A histidine in a loop of the target sits amid several side chains of the starting nanobody, with a glutamate beside it and a tryptophan-bearing strand nearby. The target is THO complex subunit 6 homolog from Arachnida, possibly just one domain of it. Every structure and binding effect described here is computed, and none has been measured.

Target sequence: MDILKQYYTTVFAQEFSPCGKYLAAGNNYGKIAVFNISSFFIGDDTIQLEESRHPMYKFTAHNSSIYALASTDKFLISGGIGNICGWSWNDIKKKEAKVLWKFTITQGESLTKPEVNSMIINPKNGQMLLYAGCGDNKIYVWDLEHGSLLLVKI

Starting nanobody: QVQLQESGGGLVQAGGSLRLSCAASGSVRSIWSAGWYRQAPGKQRELVAHSSFSGSTSYADSVKGRFTISRDNAKNTVYLQMNSLKPEDTAVYYCNAHVLGDNGDLKNYWGQGTQVTVSS

Predicted complex (target, then binder):
């Protein structure tokens, strides 16, 4: 790791695992750090503090800043420039994360791919809908049950 | 590259049964979601049955109770069991699936179709 990157890392996004035991944090270099936060609930801060200060696992998710994270029971979801990647929480807990799936945001005639600035999951009638607000002033909506882009709103 | 191939169509008497298969081949990690569509002559293509990522299923009203969609994830294959067939079920049946490729891309594919003909 470049020594300058070590001193200039900025966290832009955070998301809990569905069980509540883990916190994922995305930084300006496209890395996700995962922390085991179970120790916050033990009640002896001095014993657990040093272990909680360090991530249990880190991995590279994007070649760009991560401004947005989202979570479902099965997936950690990260947004970069031009794509959204899914990661298995089970693989993350085993420290074996690799991209499980990705959605590519297709620009029409734009010369640059939009960055994903925000994401939220909205369960609708048993469907898991992922809403992504992007730098092109559009909201992209994916249906995670079908694996498809449903619509794009301005 | 991924291809979807339907099989199991044919000619059957009213009241009979057929089982359609749709196999995904090529660079396939898994089938994410899949459905069966049909198109009769002079009609628009319509959804018959769908199986989502979570395993939830849905059916057109005209086939509820008679058709069952299922999947074998180990074989990357989707099935449509068609029972109590009626002449109005006559159509070309198409498989549609969102397939997760080996590279992580999640894309939609259509099969070429298989003819089902139900005689009275």

Numbering runs sequentially along each chain, without an antibody numbering scheme. Each design is compared with the baseline, the best design so far. Replacements are always in the binder, and the residues they touch belong to the target unless stated otherwise.

The first design puts phenylalanine in place of Ser54, a CDR2 residue that hydrogen bonds to Glu145 through both backbone and side chain. Here the replacement lowers predicted binding. The ring reaches Lys74, Phe75, Met128, Leu144 and Glu145, but both hydrogen bonds disappear, and the binder's Phe53 stops packing against Glu145. With these neighbors, the added surface apparently does not repay the losses.

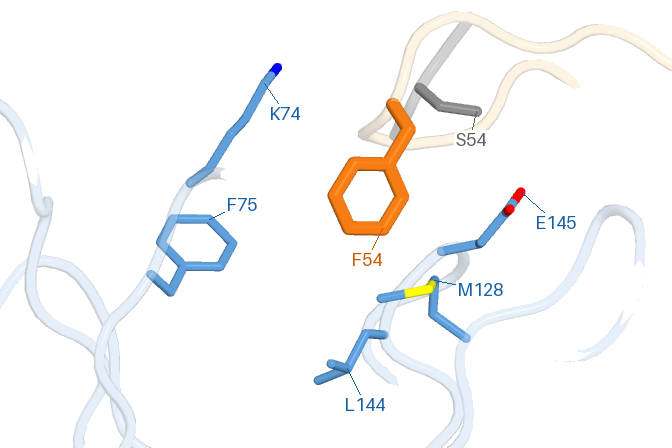
Phenylalanine in place of Ser54, near target Lys74, Phe75, Met128, Leu144 and Glu145, with the old side chain gray, the new one orange and the target blue. Only one of the repeated predictions is pictured each time, with dashes for its possible hydrogen bonds; the text counts only contacts that most of the models share.

Next comes lysine in place of Ser58, a CDR2 residue with no lasting contact with the target. In the model, the binder performs like the baseline. Lysine finds no partner either, which probably explains the indifference, and serine stays.

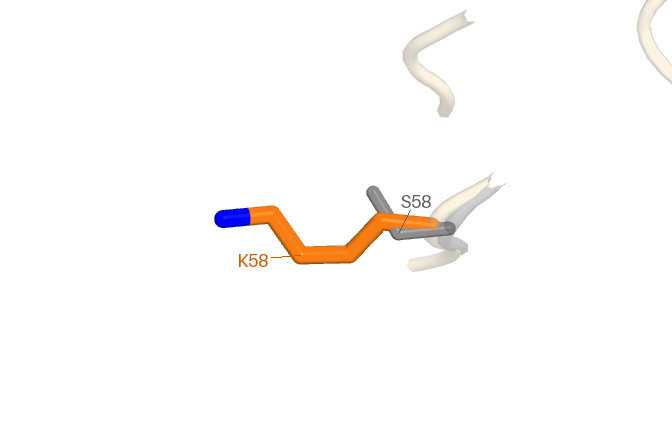
Lysine in place of Ser58, with no target residue close enough to draw.

Phe53 in CDR2 rests against Lys74, Phe75 and Glu145, and its backbone hydrogen bonds to that of Glu145. The predicted outcome of valine in its place is a large loss of binding. The model cannot place this binder reliably, so there are no new contacts to interpret. Plausibly, this version of CDR2 depends on the ring for its nonpolar grip.

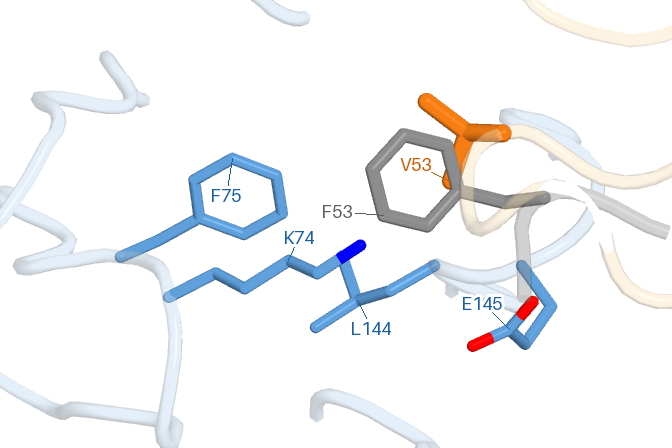
Valine in place of Phe53, with target Lys74, Phe75, Leu144 and Glu145.

Another design has histidine in place of the same Phe53. What this produces is weaker predicted binding. Histidine keeps the backbone bond and the packing with Glu145 but loses Lys74 and Phe75. A smaller, more polar ring seems a poor substitute when nothing else in CDR2 covers that patch.

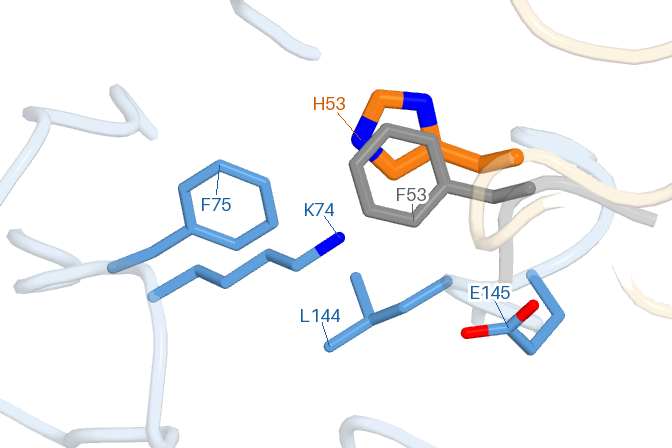
Histidine in place of Phe53, with target Lys74, Phe75, Leu144 and Glu145.

In CDR3, His98 lies against His146, Gly147 and Ser148 and hydrogen bonds to the backbone of His146. For the binder carrying phenylalanine in its place, the modelled association is disfavored relative to the baseline. All three packing contacts survive, but the hydrogen bond does not. Phenylalanine has no ring nitrogen, which suggests that this position needs a well-placed polar atom as well as a flat shape.

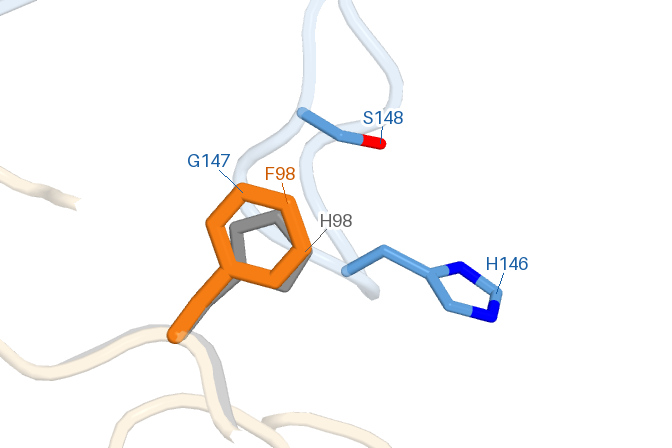
Phenylalanine in place of His98, with target His146, Gly147 and Ser148.

The next design puts isoleucine in place of the binder's Leu100, which touches Trp101 from CDR3. Here the replacement raises predicted binding, and the design becomes the baseline. Isoleucine touches the same tryptophan, while the binder's Arg29 gains a hydrogen bond to the Val99 backbone and its Leu106 pairs backbones with Lys102. His98, meanwhile, stops packing on His146. Branching close to the backbone favors an extended chain, so isoleucine may settle CDR3 along the target strand.

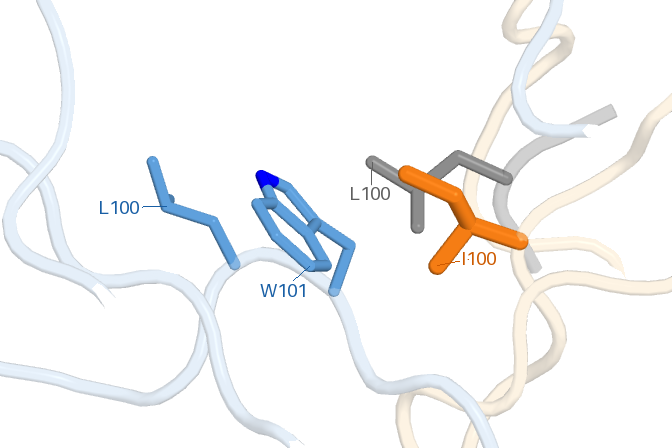
Isoleucine in place of the binder's Leu100, with target Leu100 and Trp101.

Arginine then goes in place of Ile100, whose one partner is Trp101. This binder is predicted to underperform the baseline, so isoleucine stays. Arginine keeps Trp101, touches the target's Leu100 and hydrogen bonds to its backbone. The binder's His98 regains packing with His146, while its Asp105 loses packing with Lys102. These contacts do not readily explain the decline, though ordering a long, flexible side chain may be costly.

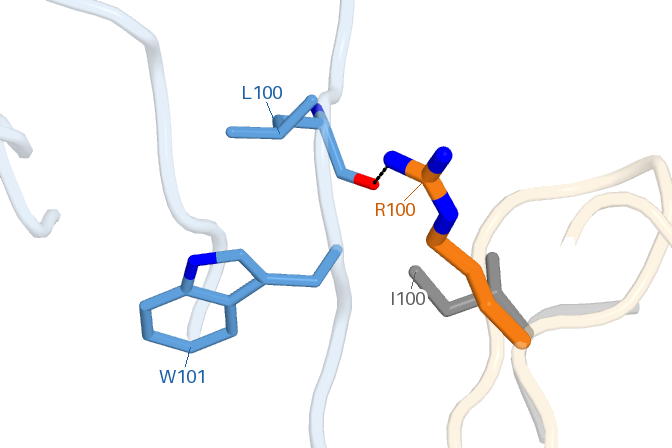
Arginine in place of Ile100, with target Leu100 and Trp101.

Gly104 in CDR3 meets the target only through a backbone-to-backbone hydrogen bond with Lys102. The computed outcome of proline in its place is a gain in binding, and this becomes the baseline. Proline keeps the bond and lies against Val99, Leu100, Trp101 and Lys102. Elsewhere, the binder's His50 gains a hydrogen bond to His146 and its His98 packs there again, although Asp105 loses its salt bridge to Lys102. The ring probably helps both by adding nonpolar surface and by stiffening the loop.

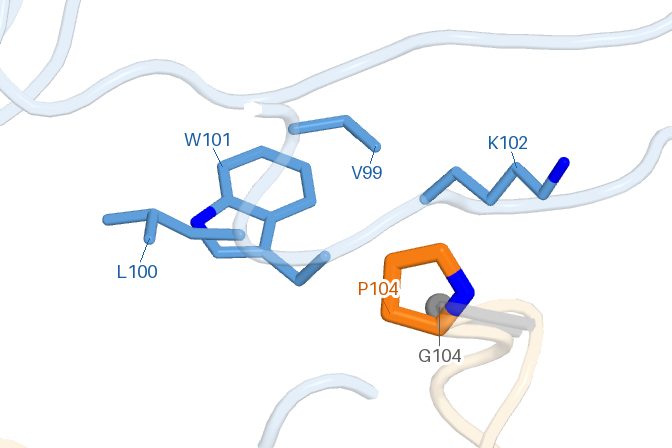
Proline in place of Gly104, with target Val99, Leu100, Trp101 and Lys102.

Now tyrosine goes in place of His50, the CDR2 residue that both touches and hydrogen bonds to His146. What this produces in the model is essentially unaltered binding. Tyrosine keeps the packing without the bond, so either the bond is worth little or the larger ring compensates. Histidine stays.

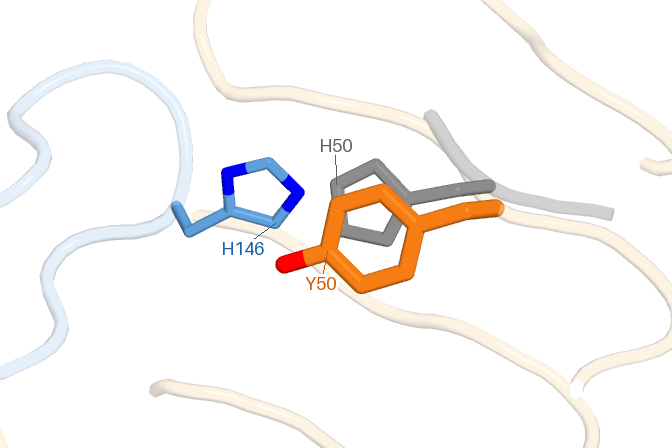
Tyrosine in place of His50, with target His146.

One design combines isoleucine in place of Arg29, glycine in place of Ser33, alanine in place of Ser52 and isoleucine in place of Leu106. In CDR1, Arg29 only grazes Val99, while Ser33 touches His146 and hydrogen bonds to its backbone. Ser52 touches and hydrogen bonds to Glu145. Leu106 contacts Trp101, Phe103 and Gly147 and pairs backbones with Lys102. For this binder, the predicted association is less favorable than the baseline's.

Ile29 makes no stable contact, Gly33 merely brushes Glu145 and His146, Ala52 keeps only its packing, and Ile106 loses Gly147. The binder's Trp32 gains packing with Leu144 and Gly147, while its His98 loses packing with His146. Removing two hydrogen-bonding hydroxyls is a plausible cost, but no single replacement can be blamed.

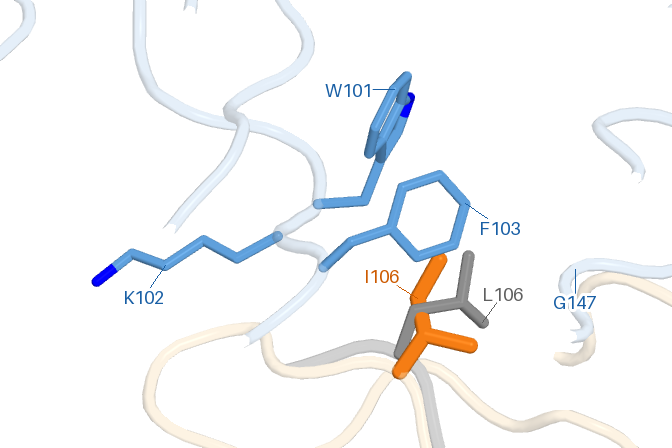
Isoleucine in place of Leu106, with target Trp101, Lys102, Phe103 and Gly147.

Another combination has tyrosine in place of Trp32, valine in place of Phe53, phenylalanine in place of Ser54 and isoleucine in place of Leu106. Trp32, in CDR1, lies against Phe75, Trp101 and His146 and hydrogen bonds to the Leu144 backbone. Phe53 covers Lys74, Phe75 and Glu145, Ser54 bonds to Glu145, and Leu106 has the contacts just described. Here the replacements raise predicted binding, and all four enter the baseline.

Tyr32 keeps the Leu144 bond and packs against Trp101, Leu144, His146 and Gly147, leaving Phe75. Val53 touches Phe75 and Glu145, and its backbone bonds to both Lys74 and Glu145. Phe54 spreads over Thr72, Lys74, Phe75, Met128, Leu144 and Glu145. Ile106 again gives up Gly147, and the binder loses hydrogen bonds from Ser52 to Glu145 and from Asp105 to Thr104.

Notice that Val53 and Phe54 each lowered predicted binding when introduced alone. Perhaps the smaller residues at 32 and 53 make room for the ring at 54, which takes over the nonpolar patch. This design cannot apportion the credit.

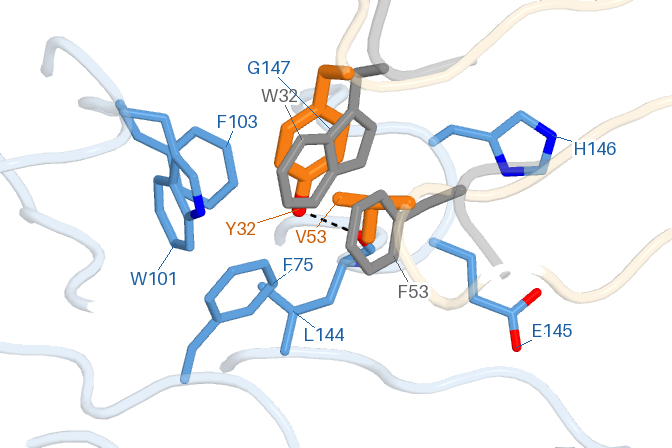
Tyrosine in place of Trp32 and valine in place of Phe53, with target Phe75, Trp101, Phe103 and Leu144 to Gly147.

Aspartate next goes in place of Phe54, with its broad footprint from Thr72 to Glu145. The binder is computed to underperform the baseline. Aspartate touches only Lys74, and the binder's Val53 loses its bond to that lysine. The likely costs are lost nonpolar contact and a negative charge near Glu145, so phenylalanine stays.

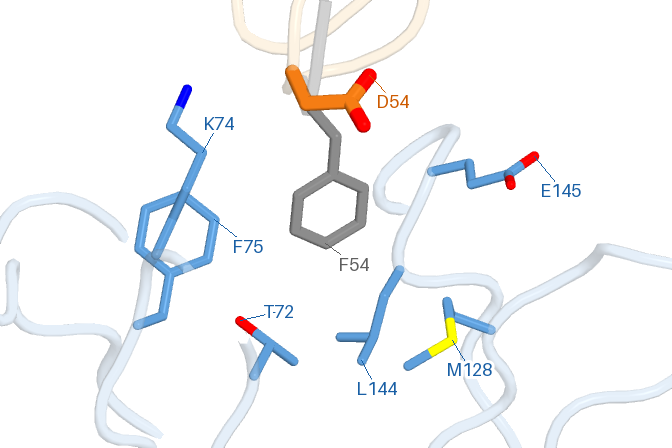
Aspartate in place of Phe54, with target Thr72, Lys74, Phe75, Met128, Leu144 and Glu145.

Ser33 touches His146 and hydrogen bonds to its backbone. The expected outcome of histidine in its place is a loss of binding. The new ring packs and bonds with His146, but the binder's His50 loses both its contacts there, and Val53 loses its backbone bond to Glu145. The space seems too tight for a ring.

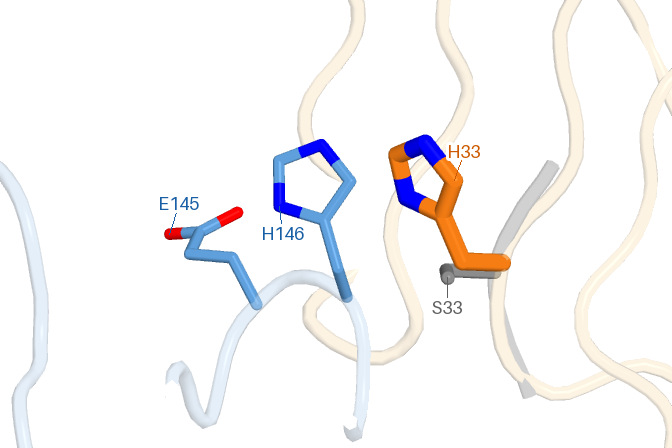
Histidine in place of Ser33, with target Glu145 and His146.

The next design has phenylalanine in place of Tyr32, asparagine in place of Ser52, tyrosine in place of Asn103 and leucine in place of Pro104. Tyr32 bonds to Leu144 amid its packing partners, Ser52 touches Glu145, the backbone of Asn103 in CDR3 bonds to Lys102, and Pro104 covers Val99 through Lys102. What the combination produces is weaker modelled binding.

Phe32 loses Leu144 altogether, Tyr103 scarcely reaches Lys102, and Leu104 loses the target's Leu100, although Asn52 gains a hydrogen bond to Glu145. The binder's Ile106 also loses its backbone bond to Lys102, while Phe54 leaves Leu144 and His98 leaves Gly147. The missing hydroxyl at 32 and a looser CDR3 could both contribute.

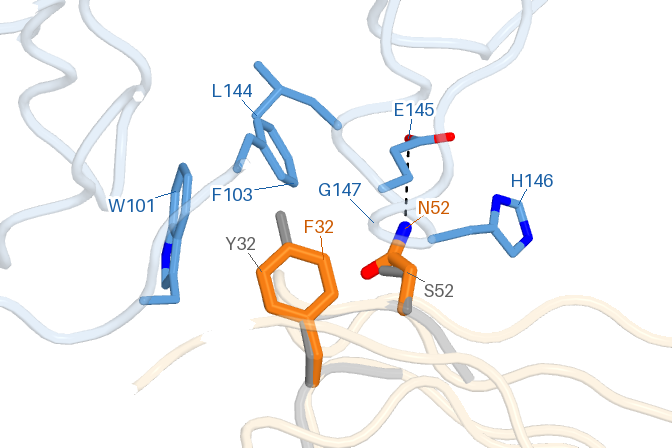
Phenylalanine in place of Tyr32 and asparagine in place of Ser52, with target Trp101, Phe103 and Leu144 to Gly147.

Lysine then goes in place of Arg29, which in this baseline hydrogen bonds to the Val99 backbone. For this binder, the predicted association is on par with the baseline. Lysine makes the same bond, so either long, positively charged donor seems to serve. Arginine stays.

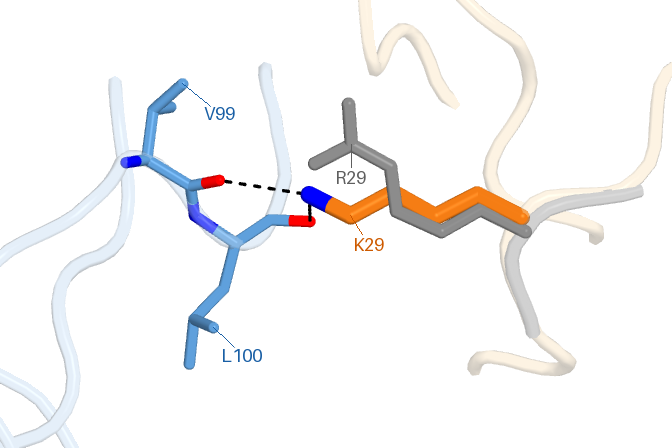
Lysine in place of Arg29, with target Val99 and Leu100.

A further design puts tryptophan in place of Tyr32, phenylalanine in place of Val53, arginine in place of His98 and leucine in place of Ile100. Tyr32 sits among Trp101, Leu144, His146 and Gly147, Val53 bonds to Lys74 and Glu145, His98 holds His146 through Ser148, and Ile100 touches Trp101. Here the replacements lower predicted binding sharply.

Arg98 retains only Ser148, with no bond to His146. Trp32 trades Leu144 packing for Phe75, Phe53 lacks the Lys74 bond, and Leu100 still touches Trp101. The binder's Phe54, Asn103 and Pro104 each shed a contact as well. Crowding around Phe75 and a weakened hold on His146 are both plausible, but their effects cannot be separated.

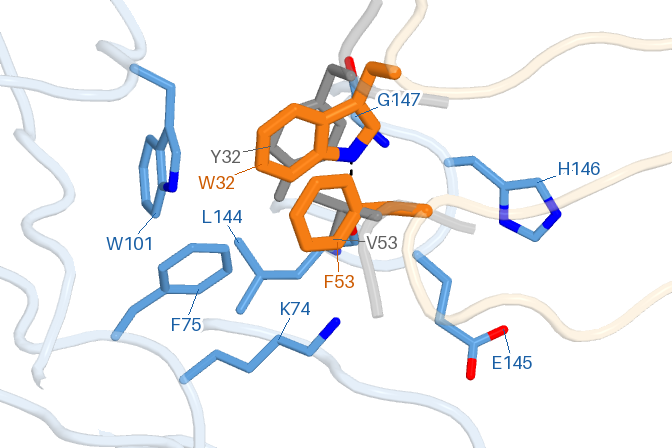
Tryptophan in place of Tyr32 and phenylalanine in place of Val53, with target Lys74, Phe75, Trp101 and Leu144 to Gly147.

The best design overall carries Tyr32, Val53, Phe54, Ile100, Pro104 and Ile106. It is predicted to bind far better than the starting nanobody, with a confidently modelled interface.

Final nanobody: QVQLQESGGGLVQAGGSLRLSCAASGSVRSIYSAGWYRQAPGKQRELVAHSSVFGSTSYADSVKGRFTISRDNAKNTVYLQMNSLKPEDTAVYYCNAHVIGDNPDIKNYWGQGTQVTVSS

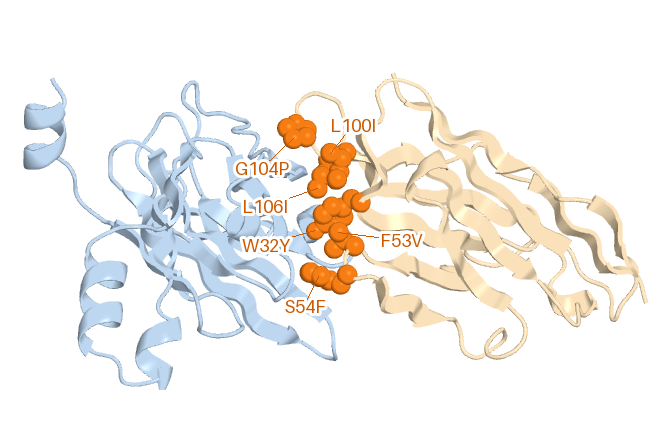
The whole final complex, with the target pale blue, the binder pale orange and side chains that differ from the start as orange spheres.

Along the target's stretch from Leu144 to Ser148, the predictions favor binder side chains that hydrogen bond to the backbone: a small serine at 33, histidine at 98 and an aromatic donor such as tyrosine at 32. Over the patch around the target's Phe75, they favor a nonpolar ring from CDR2, best as Phe54 in company with Val53 and Tyr32. Along the target's Trp101 strand, they favor compact, nonpolar residues that restrain CDR3, namely Ile100 and Pro104, with backbone bonds to Lys102 preserved.

Binder positions 29, 50 and 58 tolerate the single replacements tried there. The predictions argue against a ring at 33, losing the hydrogen bond at 98, aspartate at 54, arginine at 100, and changing either 53 or 54 without regard to its neighbor.